# Reshaping an antibody interface with Nse1

The target is Nse1 (non-structural maintenance of chromosomes element 1) from Schizosaccharomyces pombe.

Target, whose residues carry no prefix: MEKERQDGLSDKHKFILQYIMCRTAGVDNEQVRELVQEQYGETATVEDVINELNNSLHNFDFKIKRVQDQLDGRLTLHFQNLSGDPVSQMATPYPPVQIELMRKIIEWIMKCDDYQYSLTTLQIQKLSRKEMGLAPSVIESHLHTFERDGWLRQREGIWTFTNHALAELDAYLHNEYESNLYECNACREIVIAGYVCDCGYCLHVYCCKHLAHVNCINCNTPWANATVIGRW

Starting antibody Fv, with heavy (H:) and light (L:) chains each numbered sequentially: VH: QVQLQQSGPRLVRPSQTLSLTCAISGDSVSQDSAAWSWIRQSPSRGLEWLGRTYYRHKWYNDYAVSVKSRITVNPDTSRNQFTLQLNSVTPEDTALYYCARGYEYTSGSYPFDYWGQGTLVTVSS VL: QSALTQPASVSGSPGQSITISCTGTSSDVGAWNYVSWYQQHPDKAPKVLLYDVSNRPSGVSSRFSGSKSGNTASLTISGLQAEDQADYHCSSYAGSYTLVFGGGTKLTVL

Every structure and binding change here comes from a computer model judging predicted interfaces, and none is measured.

## The heavy-chain CDR3 beside R66

What happens with H:E104->Q + H:T106->G, given that the glutamate's backbone hydrogen-bonds to R66 and the threonine only grazes Q68 and H210? Predicted binding hardly moves, so the starting design remains the baseline. H:Q104 keeps the bond, which needs no particular side chain, and H:G106 merely brushes R66 and Q68.

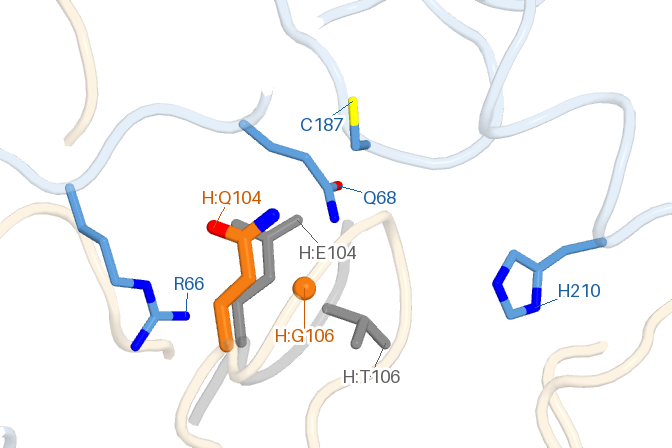
H:E104->Q + H:T106->G near R66, Q68 and H210, with old side chains gray, new ones orange and target residues blue. Only one of the repeated predictions is pictured each time, with dashes for its possible hydrogen bonds; a bond that most other predictions lack is treated as absent in the text.

How does H:E104->Q fare alone, removing the charge from the residue bonded to R66? The calculation is again indifferent. The backbone bond persists, and new ones from L:S26 and L:G30 to H213 bring no evident advantage.

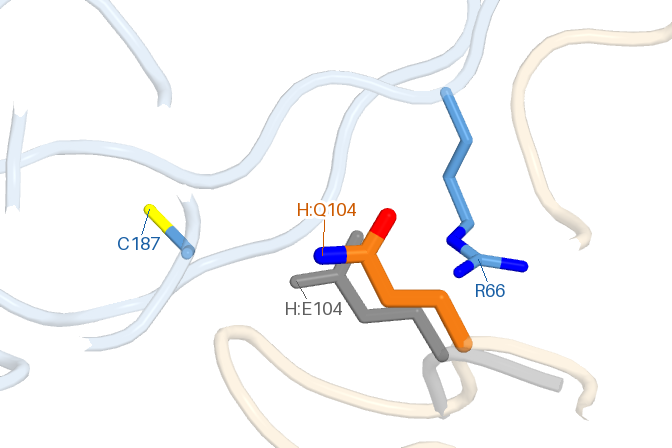
H:E104->Q beside R66 and C187.

What about H:E104->Q + H:S109->T, which also changes a serine with no lasting target contact? This variant is predicted to boost binding and becomes the baseline. Since glutamine alone is neutral, the threonine appears to make the difference. Yet it too stays clear of the target, so the contacts leave the gain unexplained.

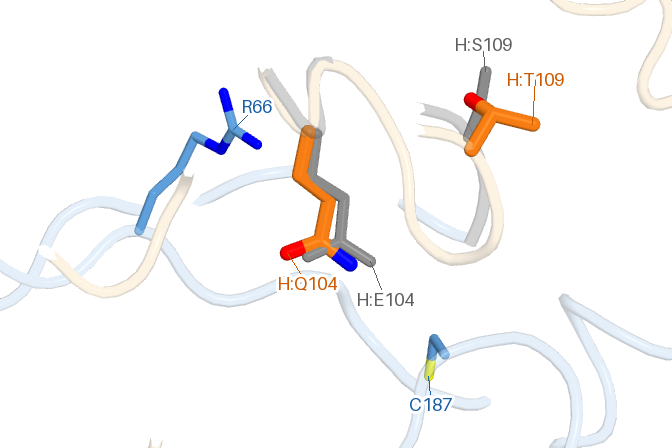
H:E104->Q + H:S109->T with R66 and C187.

## The heavy-chain CDR2 and the light-chain loops

H:H57 lies against H174 and hydrogen-bonds to it, H:T106 skims R66 and Q68, and the backbones of L:A31 and L:N33 pair with those of A212 and H210. What follows from H:H57->Y + H:T106->N + L:A31->T + L:N33->K? Computed binding is about level, and the baseline stays. The tyrosine bonds to H174 and E183, L:T31 meets L211, and L:K33 bonds to H210. However, the antibody shifts and both backbone pairings disappear, so gains may be cancelling losses.

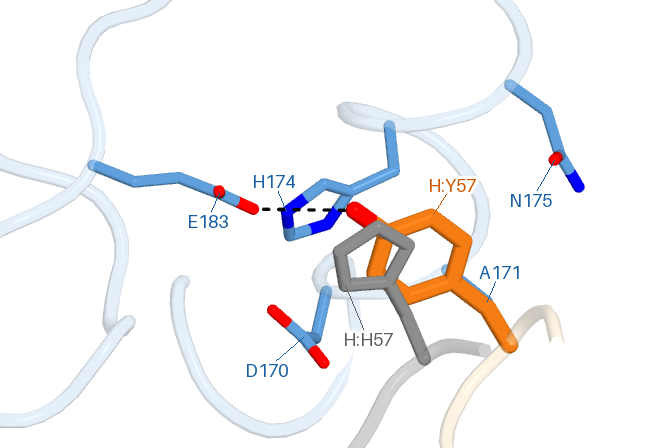
H:H57->Y among A171, H174 and E183.

Where does H:Q104->E + H:T109->S + L:S91->Q + L:A94->T + L:G95->T lead? It restores the original heavy chain, and of the replaced residues only H:Q104, bonded to R66, steadily touches the target. The variant is favored by the calculation, and all five mutations enter the baseline.

L:T95 now rests against I217, while H:T106 and L:W32 gain contact with H210, although some hydrogen bonds elsewhere lapse. Threonine offers a methyl group that could suit the nonpolar isoleucine. That is a plausible reason, but the light-chain mutations arrive together and none can claim the credit alone.

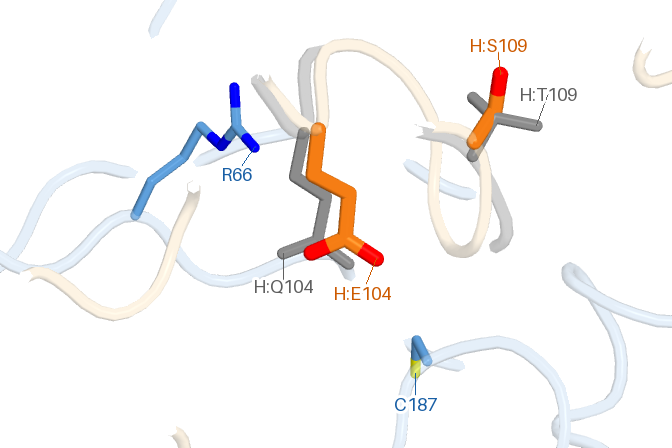
H:Q104->E + H:T109->S with R66 and C187.

## Around R188 and Q68

In this baseline H:D62 only just reaches R188, H:E104 bonds to R66, and H:T106 leans on H210. What does H:D62->F + H:E104->Q + H:T106->G do? It is predicted to diminish binding and is dropped. The glycine backbone bonds to Q68, but H:S107 loses a hydrogen bond to Q68 and L:Y97 loses one to N185. Phenylalanine scarcely meets R188, so the variant may be giving up a complementary charge for little in return.

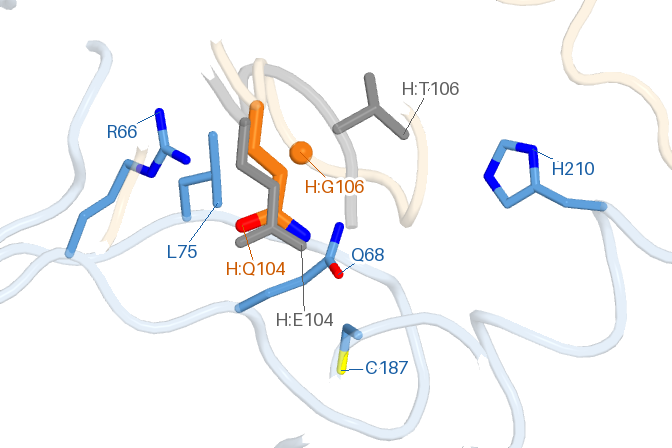
H:T106->G + H:E104->Q near R66, Q68 and H210.

H:H57 bonds to H174 and E183, and L:Y97 bonds to and lies against N185. How do the smaller side chains of H:H57->S + L:Y97->H compare? The model sees little difference, and neither is kept. The serine bonds to D170 instead, while L:H97 bonds to the N185 backbone and touches R188. These polar sites seem to offer alternative partners.

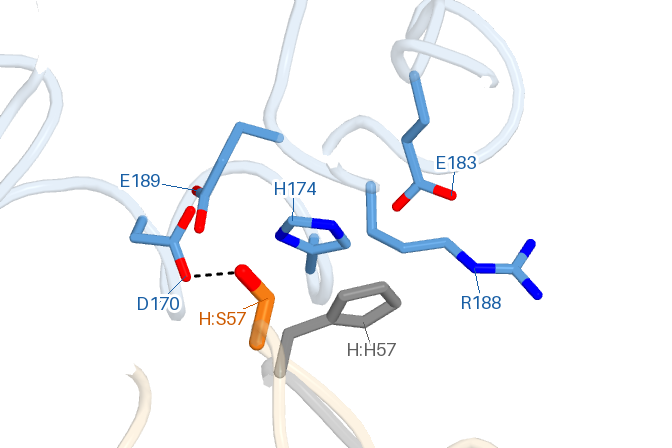
H:H57->S near D170, H174 and E183.

Suppose H:Q31, which grazes N51, changes along with the trio facing R188, R66 and H210: what comes of H:Q31->S + H:D62->F + H:E104->Q + H:T106->G? The prediction is a tie, leaving the baseline in place. H:S31 has no stable partner, and H:G106 again bonds to Q68. A backbone bond from H:G26 to N55 also appears and might help offset the trio's cost.

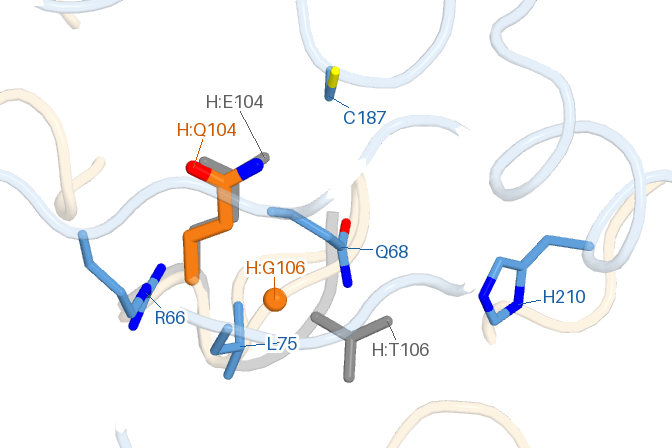
H:T106->G + H:E104->Q with R66, Q68 and L75.

What if a tyrosine replaces the aspartate at the edge of R188, in H:D62->Y + H:E104->Q? Expected binding is much the same, and the baseline holds. The tyrosine, which has a hydroxyl that phenylalanine lacks, hydrogen-bonds to R188. Meanwhile H:Y54 loses its bond to that arginine, suggesting a simple exchange of partners.

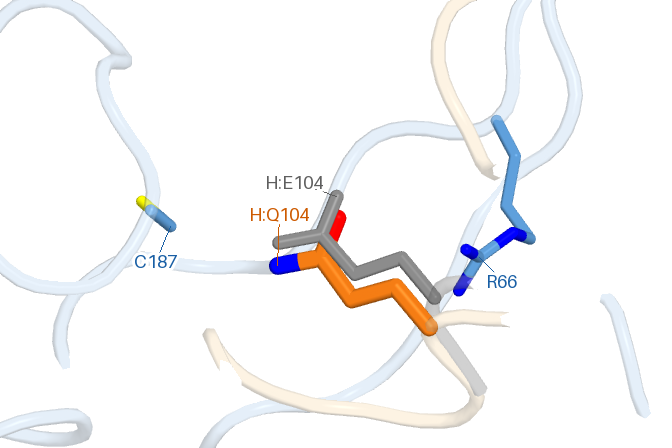
H:E104->Q next to R66 and C187.

And how does H:E104->Q + H:T106->G behave with the current light chain, where the glutamate bonds to R66 and the threonine sits against H210? It is slightly favored by the calculation and becomes the baseline. H:Q104 retains its bond, and H:G106 gains a backbone bond to Q68 as H:S107 gives up a bond there.

Glycine may let the loop settle closer, though the same pair makes no such bond in the starting design, so context seems to matter. The disfavored trio differs from this variant only by H:D62->F, which points to phenylalanine as its liability.

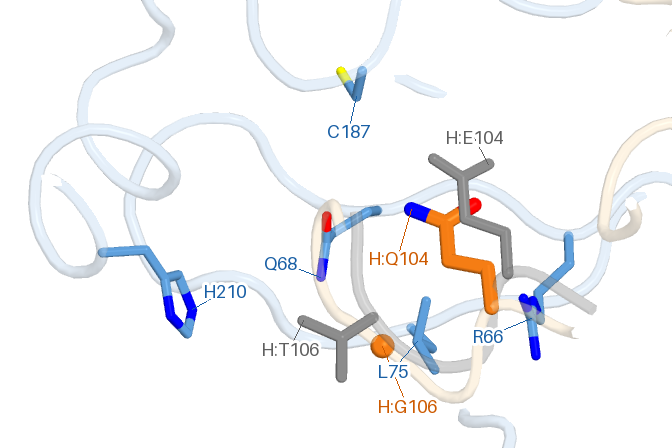
H:T106->G + H:E104->Q beside R66, Q68 and H210.

## The CDR1 loops

Three residues make only glancing contact: H:D27 with N51, H:S33 with R66, and L:G30 with A212 and H213. What is the effect of H:D27->T + H:S33->W + L:G30->L? The variant is disfavored by the calculation and set aside. H:T27 bonds to N51, and the tryptophan lies against R66 and bonds to its backbone, but the leucine finds no partner. The baseline's salt bridge from H:D62 to R188 is lost, as are the L:A31 backbone pairing with A212 and the contact of H:Y103 with R66. Added bulk may displace more than it contributes.

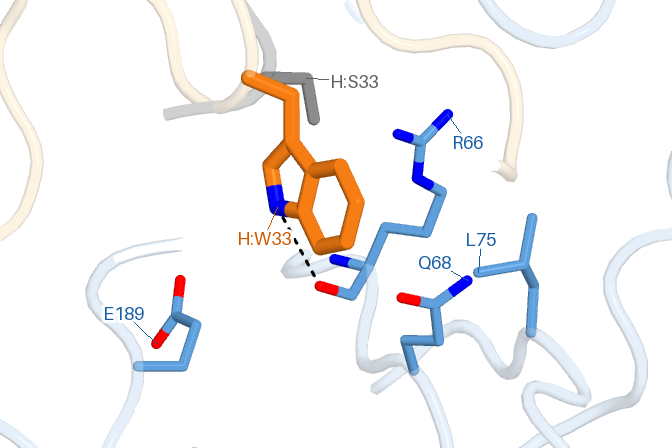
H:S33->W near R66, Q68 and L75.

## The heavy chain at R188, Q68 and H174

With H:D62 salt-bridged to R188 and L:Q91 off the target, how does H:D62->Y + L:Q91->S turn out? Modelled binding is essentially unchanged, and neither mutation is adopted. Once more the tyrosine bonds to R188 while H:Y54 loses its bond, so the trade looks roughly even.

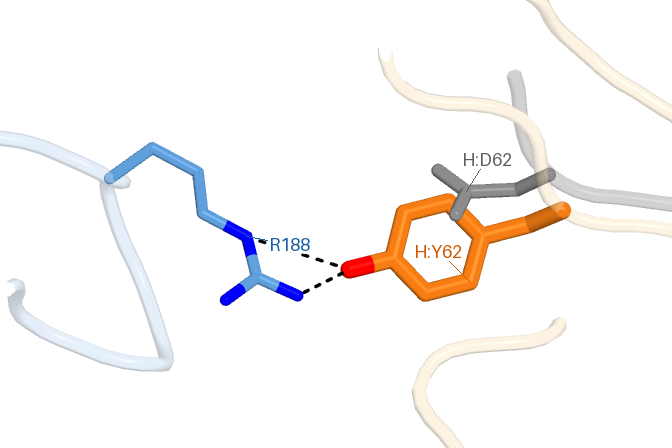
H:D62->Y beside R188.

H:G106 holds Q68 through its backbone, H:Q31 brushes N51, and L:Q91 has no target partner. What does H:Q31->S + H:G106->A + L:Q91->S bring? The calculation shows no clear preference, so the baseline stands. Neither serine engages the target, and alanine preserves the Q68 bond, which suggests there is room for a methyl group.

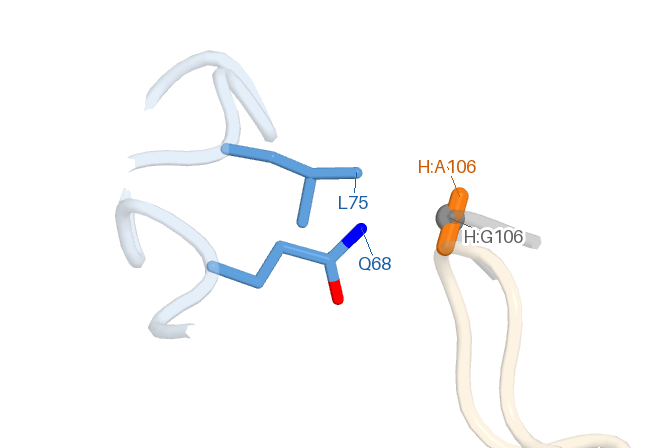
H:G106->A with Q68 and L75.

What if the same two serines accompany a change to the histidine bonded to H174 and E183, in H:Q31->S + H:H57->Y + L:Q91->S? This variant draws level in the prediction and is not carried forward. Tyrosine stays against H174 without either hydrogen bond, implying that those bonds may be dispensable.

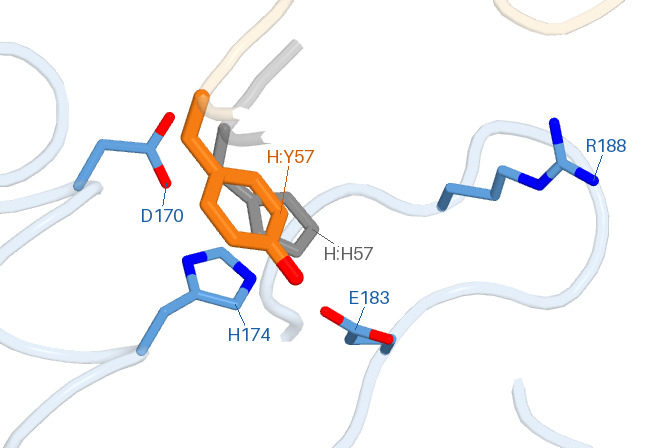
H:H57->Y near D170, H174 and E183.

## The interface as a whole

The best design carries H:E104->Q + H:T106->G + L:S91->Q + L:A94->T + L:G95->T. Together these are predicted to boost binding greatly over the start, with a confidently modelled interface.

Its sequence: VH: QVQLQQSGPRLVRPSQTLSLTCAISGDSVSQDSAAWSWIRQSPSRGLEWLGRTYYRHKWYNDYAVSVKSRITVNPDTSRNQFTLQLNSVTPEDTALYYCARGYQYGSGSYPFDYWGQGTLVTVSS VL: QSALTQPASVSGSPGQSITISCTGTSSDVGAWNYVSWYQQHPDKAPKVLLYDVSNRPSGVSSRFSGSKSGNTASLTISGLQAEDQADYHCQSYTTSYTLVFGGGTKLTVL

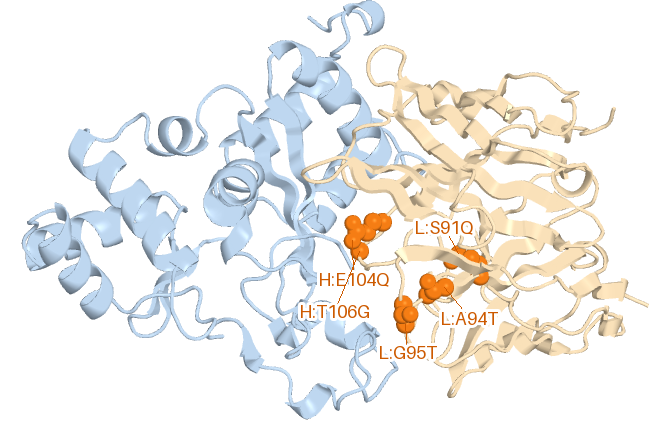
The whole final complex, with the target pale blue, the binder pale orange and side chains that differ from the start as orange spheres.

What, then, does Nse1 want from a binder? On the light chain, the favored design keeps a large aromatic, L:W32, against A186, L203, H210, L211 and I217, and adds L:T95 beside I217. It also preserves the backbone pairings of L:A31 and L:N33, and a polar ring at L:97 for N185.

On the heavy chain, the predictions favor backbone bonds from H:104 to R66 and H:106 to Q68. Glutamate or glutamine serves at the first, and glycine or alanine at the second. H:Y103 covers E47 and R66, acidic H:D32 pairs with K63, and H:Y54, H:Y60 and H:D62 surround R188. Position H:62 appears to suit a side chain that can bond to arginine, whereas H:57 tolerates several polar ones.

The predictions argue against phenylalanine at H:62, and against bulky CDR1 combinations that gain new contacts at the expense of established ones.